A binder for this site on a toxin from Alphaproteobacteria had to solve two chemical problems at once. The surface offered phenylalanine, methionine and leucine side chains, which favor being buried, right beside acidic ones, which favor water or a positive partner.

Target sequence: MDAFFGDFEWDSRKSEANLEKHGISFMDVLELFEAPYVTISSDRPTEVRWLAVGEVAGRVVAVVYTERSGRKRLISARMARSYEREAYYAHIGEAR

Starting design, a 64-residue minibinder: SELKEILSEEYMALIRAKIIARKMVKANPGNKKLKKILKGIKESLESAKKDLETLFEVIHEMQQ

Co-folded model of the target and the binder:
């Protein structure tokens, strides 16, 4: 079942699985895109994907998405790895 | 649907309010009124999120 929310879309079952596995629903992820974030490329053999790194509820989160028909299709969200956090803080000009 | 659009706009507005309020609290850490406002916004966000998730289920069921 696909959910559509403005410029975003996702599979609702993947959002539920992501919440169970990582404690982050894709509804929560929308916050990341409303503030500054950095995009890091996410290589795949068959699909162009992007990794957006930003804040969700005070935590630095990495979100995998692809672009589909002018929308961002959210695929997964997890806590950011250290190099991802460093790139994010460098982007927003904070030393941490 | 019109309800989905209105509730989605409410959710996004509450997200923006939370981001702004969090910045204000961080800049004014002793201000209890700002912390109370931020708490209220967070509670409203959780309620709006649950309503939208339920509405998505209802819309899906109506399309089947």
């Amino acid at each position: 079942m696909d959910a559509f929310f403005g410029d975003f879309e996702w599979d609702s079952r993947k959002s539920e699985a992501n919440l169970e596995k990582h404690g982050i629903s894709f509804m929560d992820v929308l916050e990341l895109f409303e503030a500054p974030y950095v995009t890091i490329s996410s290589d795949r053999p068959t699909e162009v994907r992007w990794l957006a790194v930003g804040e969700v509820a005070g935590r630095v989160v990495a979100v995998v998405y692809t672009e589909r028909s002018g929308r961002k299709r959210l695929i997964s969200a997890r806590m950011a790895r250290s190099y991802e956090r460093e790139a994010y803080y460098a982007h927003i000009g904070e030393a941490r | 649907s019109e309800l989905k659009e209105i509730l989605s706009e409410e959710y996004m507005a509450l997200i923006r309010a939370k981001i702004i309020a969090r910045k204000m609290v961080k800049a004014n850490p002793g201000n209890k009124k700002l912390k109370k406002i931020l708490k209220g916004i967070k509670e409203s966000l959780e309620s709006a999120k649950k309503d939208l998730e339920t509405l998505f289920e209802v819309i899906h069921e109506m399309q089947q």

The binder faced this surface with two helices, and each round tested a set of edits on the running best. Every structure and binding verdict here came from computation, with nothing measured experimentally.

## Round 1

R22F/L52K replaced the binder's Arg22, which formed a salt bridge with target Glu31, and Leu52, which rested against target Phe5 and Met27. The sequence containing these edits was predicted to bind far more loosely. It could not be placed reliably on the target, so its contacts were unknown. Pushing a charged lysine into a greasy patch was a plausible cause, though the two edits were not separated.

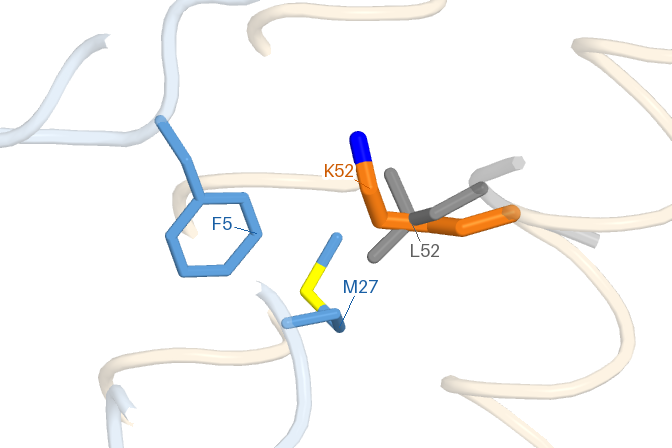
The binder's L52K edit, with the old side chain in gray, the new one in orange, and target Phe5 and Met27 in blue. Throughout, dashed lines are the polar contacts of just the one model drawn; the text goes by what most predictions agree on, which may be fewer bonds.

## Round 2

Y11F/R16Q/K18Q altered the first helix. Binder Tyr11 touched target Phe5, Met27 and Leu30 and hydrogen-bonded to the Met27 backbone, while binder Arg16 and Lys18 paired with target Glu34 and Glu31, respectively. The prediction flagged a possible large loss of affinity. No dependable arrangement of the complex emerged. Removing the tyrosine hydroxyl and both positive charges probably stripped away polar interactions that positioned the helix.

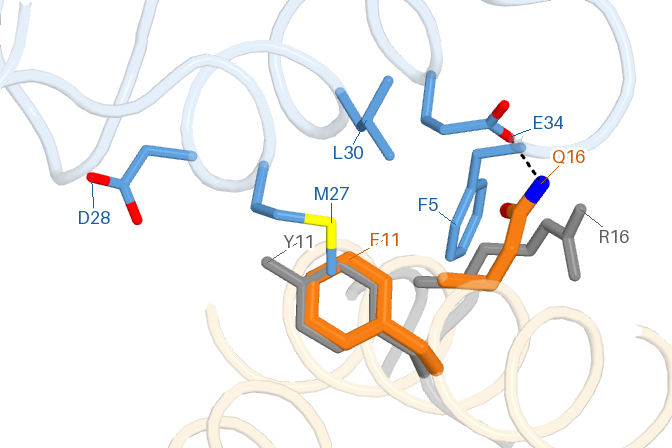
Binder edits Y11F/R16Q beside target Phe5, Met27, Leu30 and Glu34.

## Round 3

K18E/F56M reversed the charge of binder Lys18, a partner of target Glu31, and replaced binder Phe56, which lay against target Phe5. With these edits introduced, the computed verdict was impaired binding. Glu18 now sat close to the target's negative Glu31, and Met56 only grazed target Ala3 and Met27. Turning an attraction into a repulsion seemed the likelier source of the loss.

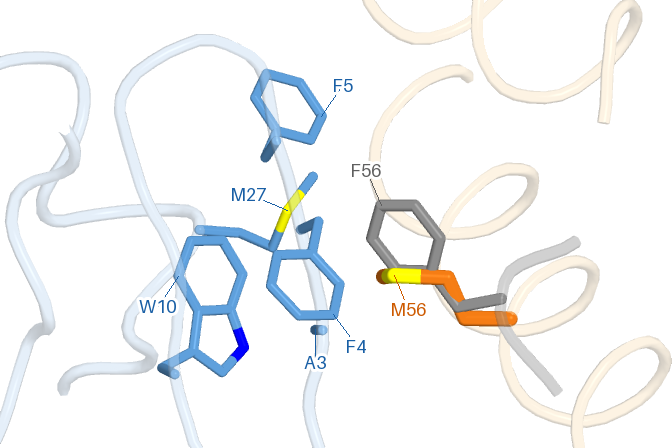
Binder edit F56M with target Ala3, Phe5 and Met27.

## Round 4

S8G/F56M changed binder Ser8 and Phe56, which both touched target Phe5, from different helices. For this variant, binding was expected to be stronger than the running best's. Gly8 only brushed Phe5, Met56 had no lasting contact, and binder Tyr11 lost touch with target Leu30. These sparser contacts did not explain the gain. Both edits were carried forward.

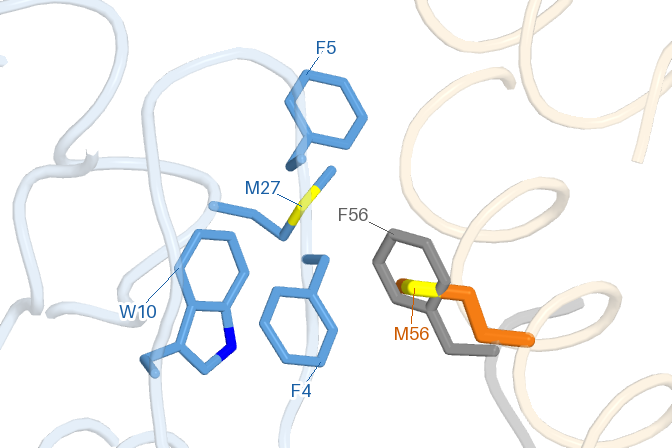
F56M on the binder, shown with target Phe4, Phe5, Trp10 and Met27.

## Round 5

R22P/E53Q replaced binder Arg22, salt-bridged to target Glu31, and binder Glu53, in glancing contact with target Met27. Predicted binding went down. Gln53 settled against Met27, whereas Pro22 made no consistent contact. Proline lacks the backbone amide hydrogen that a helix uses for hydrogen bonding, so strain in the first helix may have mattered more than the missing salt bridge.

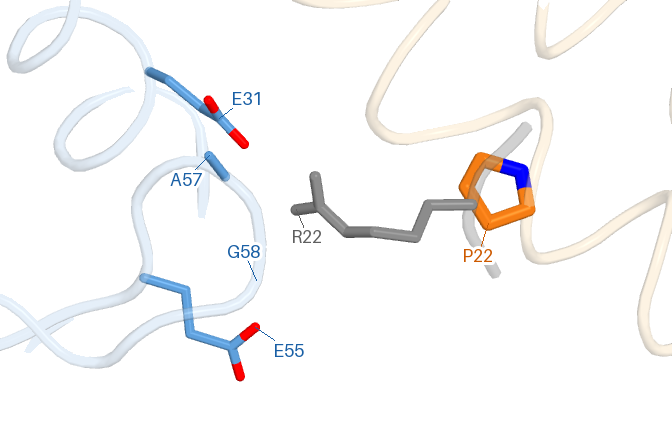
Binder edit R22P with target Glu31, Ala57 and Gly58.

## Round 6

Y11F/L52G/E53Q changed binder residues around target Met27. Tyr11 hydrogen-bonded to its backbone, Tyr11 and Leu52 both leaned on it and on target Phe5, and Glu53 skimmed it. The resulting sequence was modelled as binding much more loosely. Its position on the target was uncertain. The missing hydroxyl and the cavity left by glycine, itself a poor helix former, could each have contributed.

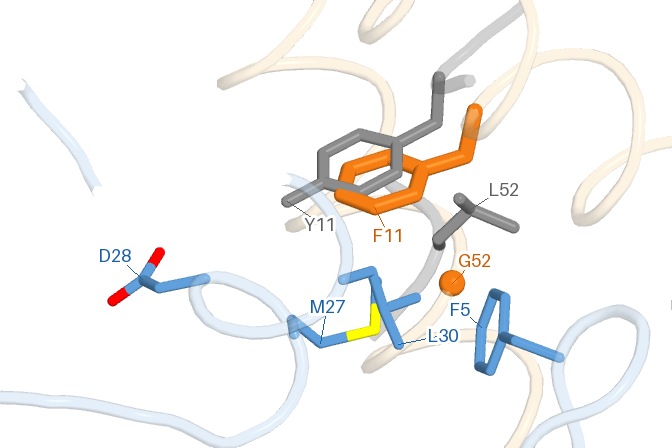
Binder edits Y11F/L52G near target Phe5, Met27, Asp28 and Leu30.

## Round 7

M12A/R16I shortened binder Met12, which reached across target Phe5, Leu30 and Glu34, and removed the charge of binder Arg16, which paired with that same Glu34. The computed flag was a possible steep drop in affinity. No trustworthy bound structure was obtained. The first helix had presumably given up both nonpolar coverage and a salt bridge, in unknown shares of the cost.

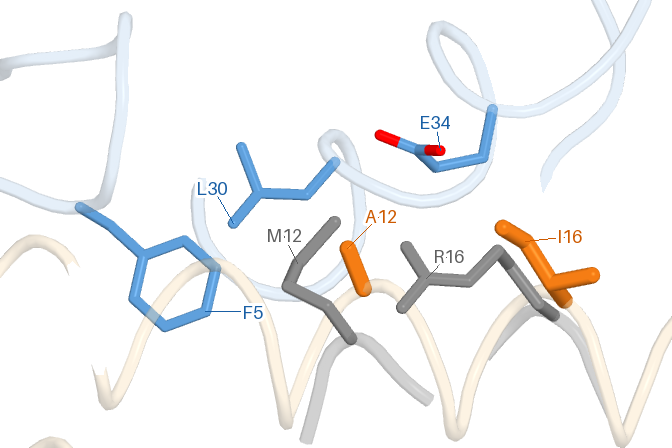
Binder edits M12A/R16I alongside target Phe5, Leu30 and Glu34.

## Round 8

G8E/D51I replaced binder Gly8, which scarcely reached target Phe5, and binder Asp51, which had no regular target partner. The predicted verdict for binding was improvement. Glu8 lay against Phe5, binder Tyr11 regained target Leu30, and Ile51 stayed out of contact. Glutamate suits a helix better than glycine, and its methylene groups can cover part of an aromatic ring, but Ile51 might also have helped through the binder's fold. Both edits joined the running best.

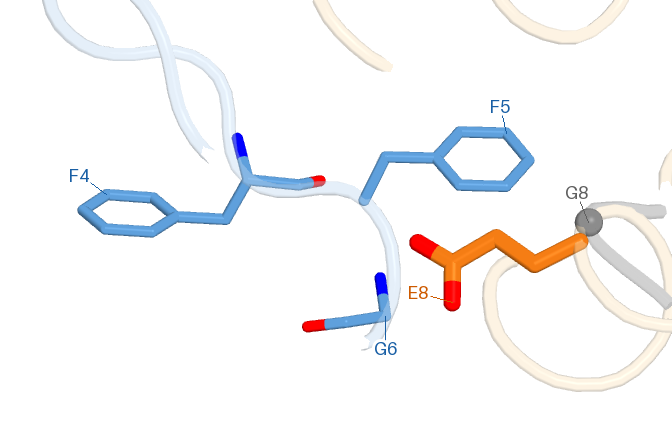
Binder edit G8E next to target Phe4, Phe5 and Gly6.

## Round 9

E8A/E53V exchanged two binder glutamates, Glu8 against target Phe5 and Glu53 at the fringe of target Met27. This variant was expected to bind more weakly than the running best. Ala8 still met Phe5 and Val53 still grazed Met27, so the contacts gave little explanation. Alanine's shorter reach or valine's lower preference for helices may have been responsible.

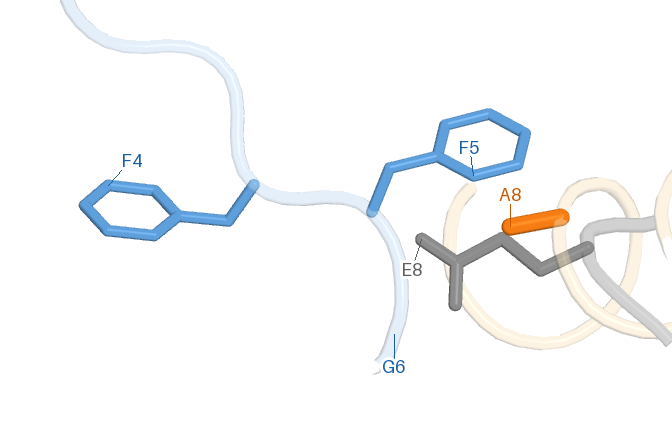
Binder edit E8A with target Phe4, Phe5 and Gly6.

## Round 10

I20A/K42E/S44P changed binder Ile20, Lys42 and Ser44, none of which consistently touched the target. Computed binding went up. The new residues also stayed clear of the target, but binder Glu53 now rested more fully on target Met27. A small shift in how the helices sat together was one possible reason, though no single edit could be credited. All three were kept.

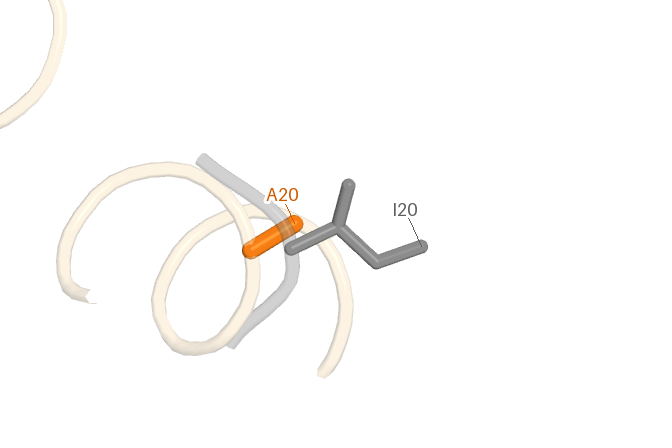
Binder edit I20A, with no target residue near enough to be drawn.

## Round 11

E10P/L38F replaced binder Glu10 and Leu38, both outside the contact surface. The sequence carrying them was predicted to bind far more loosely. Neither new residue engaged the target, yet the interface rearranged. Binder Tyr11 lost its hydrogen bond to target Met27, Ile15 left target Leu30, and Lys18 parted from target Glu31. On the binder's second helix, Met56 reached target Phe5, Lys50 paired with target Asp28, and Glu53 came unfavorably near that same acid. Proline directly before Tyr11 may have distorted the first helix.

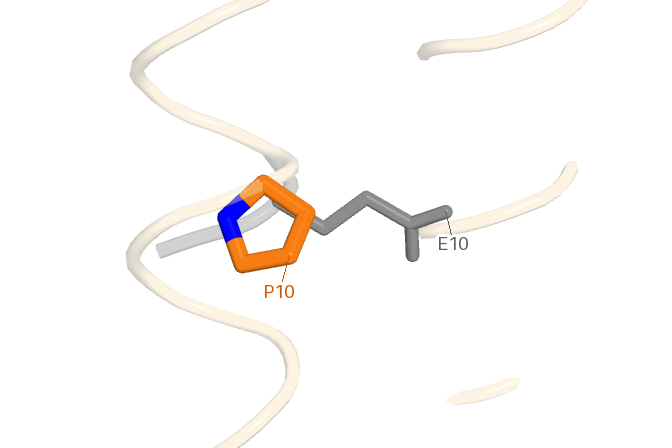
Binder edit E10P, with no target residue within drawing range.

## Round 12

Y11R/P44S replaced binder Tyr11, which touched target Phe5, Met27 and Leu30 and hydrogen-bonded to the Met27 backbone, and reverted the noncontacting binder Pro44. The model flagged a possible major loss of affinity. It found no reliable placement for the binder. Charged, flexible arginine was probably a poor substitute for a ring in this nonpolar patch, although the reversion could also have contributed.

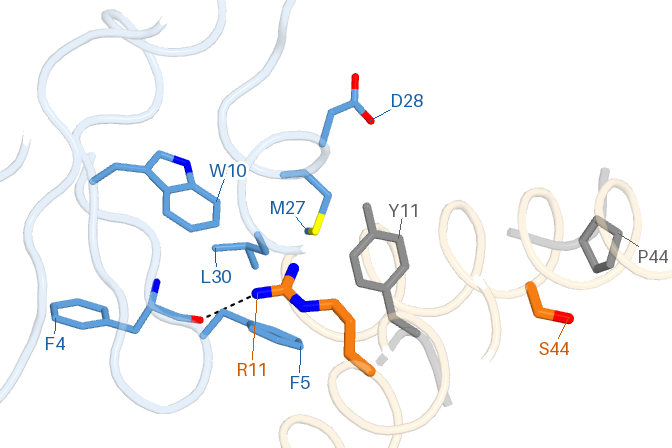
Binder edits Y11R/P44S, shown with target Phe5, Met27 and Leu30.

## Round 13

E9K/Q63N reversed the charge of binder Glu9 and shortened binder Gln63, neither of which had a persistent target contact. The computed verdict for binding was essentially no change. Lys9 and Asn63 found no partners either, suggesting that these positions tolerated different polar side chains. The running best was retained.

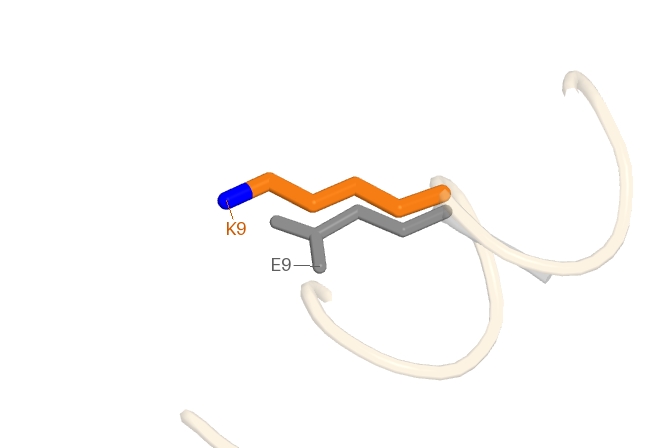
Binder edit E9K, with no target residue close enough to show.

## Round 14

K4L/E5K/L38F replaced binder Lys4, hydrogen-bonded to the backbone of target Phe4, along with the binder's noncontacting Glu5 and Leu38. Binding for this variant was expected to be weaker than the running best's. None of the new residues held a target contact. Leucine's side chain cannot donate a hydrogen bond, so losing that tether was a reasonable explanation, with the other edits not excluded.

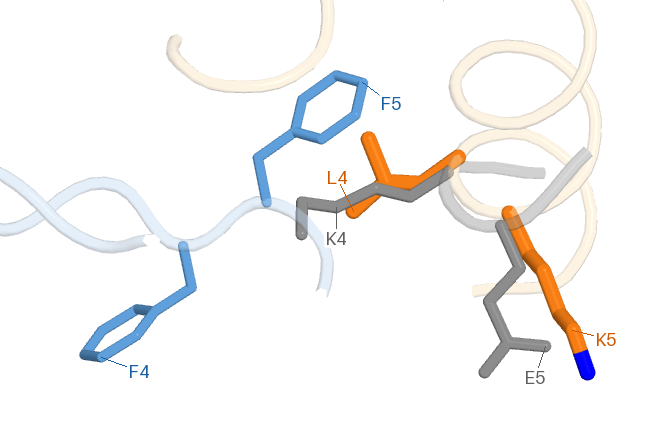
Binder edits K4L/E5K with target Phe4 and Phe5.

## Round 15

E8S/P44S/E53L changed binder Glu8, which lay on target Phe5, Pro44, away from the interface, and Glu53, which lay on target Met27. Predicted binding went down sharply. Ser8 and Leu53 kept those partners, but binder Ile19 lost contact with target Glu31, and binder Glu57 moved away from the like-charged target Glu16. These modest changes did not account for so large a drop. Restoring both serines may have undone earlier benefits to the binder's shape.

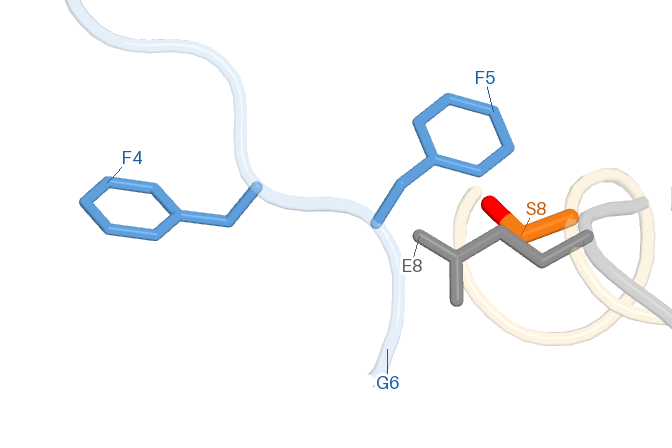
Binder edit E8S beside target Phe4, Phe5 and Gly6.

## Round 16

I6E/Q63N altered Ile6 and Gln63, near opposite ends of the binder and without regular target partners. The sequence containing these edits was predicted to bind about as tightly as the running best. Glu6 and Asn63 likewise stayed off the target, which probably explained the indifference. Neither edit was kept.

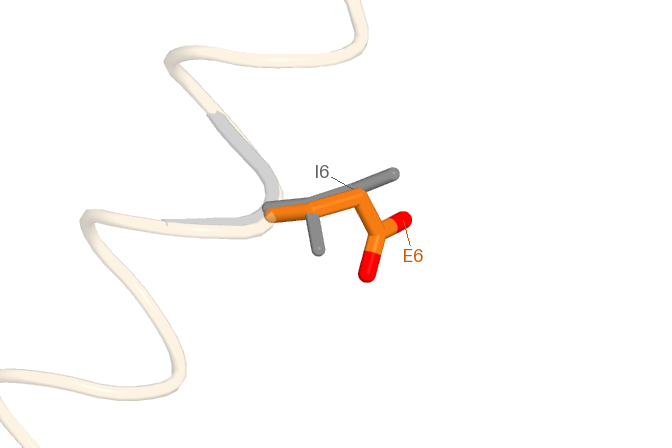
Binder edit I6E, too far from the target for any of its residues to appear.

## Round 17

R22S/E53N replaced binder Arg22, paired with target Glu31, and binder Glu53, resting on target Met27. The prediction flagged this pair as possibly neutral for affinity. Ser22 lost the salt bridge and Asn53 only skimmed Met27. Among the acids, binder Glu46 approached target Asp28 while binder Glu57 withdrew from target Glu16. The Arg22 bridge thus appeared dispensable, perhaps because binder Lys18 also served Glu31. The running best stayed in place.

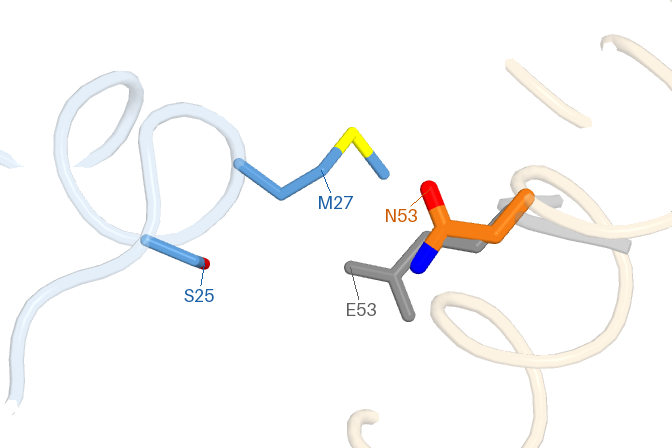
Binder edit E53N near target Ser25 and Met27.

## Round 18

K4R/E8P changed binder Lys4, which hydrogen-bonded to the target's Phe4 backbone, and binder Glu8, which touched target Phe5. With these edits introduced, the modelled verdict was severely impaired binding. Arg4 only brushed target Phe4 and Gly6, while Pro8 pressed against target Phe5 and Gly6. Binder Ile19 gained target Ala35, and Met56 gained target Met27. However, binder Tyr11 lost its hydrogen bond, Met12 left target Phe5, and Ile15 left target Leu30. The resemblance to round 11 suggested that proline had again displaced the first helix.

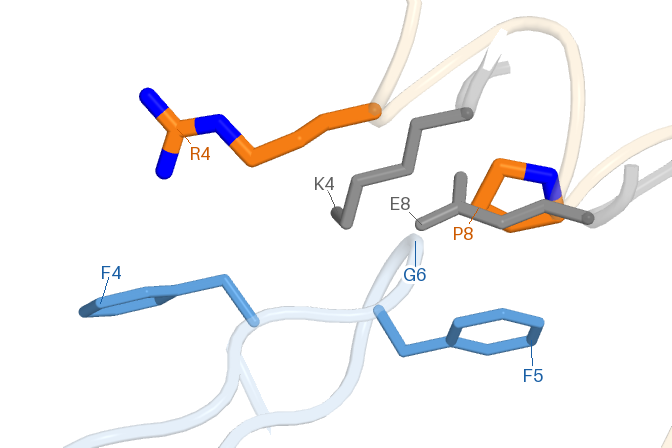
Binder edits K4R/E8P with target Phe4, Phe5 and Gly6.

## The overall best

The best design came from round 10 and carried S8E/I20A/K42E/S44P/D51I/F56M relative to the start. It was predicted to bind far better than the starting design, with a confidently modelled interface.

Final sequence: SELKEILEEEYMALIRAKIAARKMVKANPGNKKLKKILKGIEEPLESAKKILETLMEVIHEMQQ

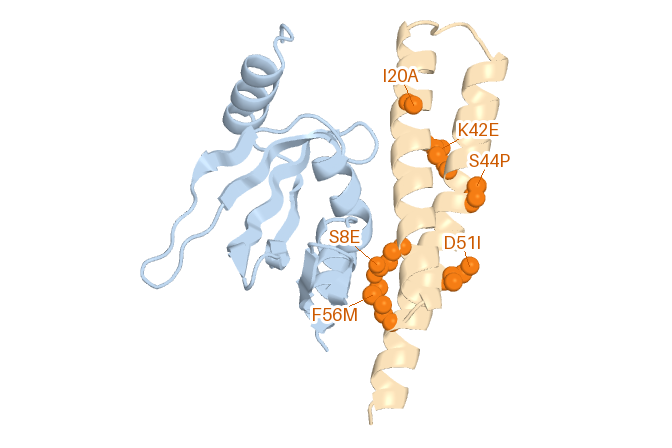
The whole final complex, with the target in pale blue, the binder in pale orange, and side chains that differ from the start as orange spheres.

## What this target wanted

The predictions favored nonpolar cover for target Phe5, Met27 and Leu30, supplied by binder Tyr11, Met12, Ile15 and Leu52. Tyrosine seemed especially suitable, offering both a ring and a hydrogen bond to the target's Met27 backbone. At the edge, the favored binder kept Lys4 for the target's Phe4 backbone and placed Glu8 against target Phe5.

Around this center, the favored design met acids with positive side chains: binder Arg16 with target Glu34, Lys18 with target Glu31, and Lys49 with target Asp28. Binder Arg22 and Phe56 appeared replaceable, while Ile15 and Lys49 were never edited. Changes away from the interface also mattered, although edits always came in groups, leaving individual contributions inferred.

The predictions argued against charging or shrinking the binder's central nonpolar residues, putting an acid at its position 18, or placing proline within its first helix. Proline was accepted at binder position 44, so the thing to avoid appeared to be disturbing the helix that carried most of the interface.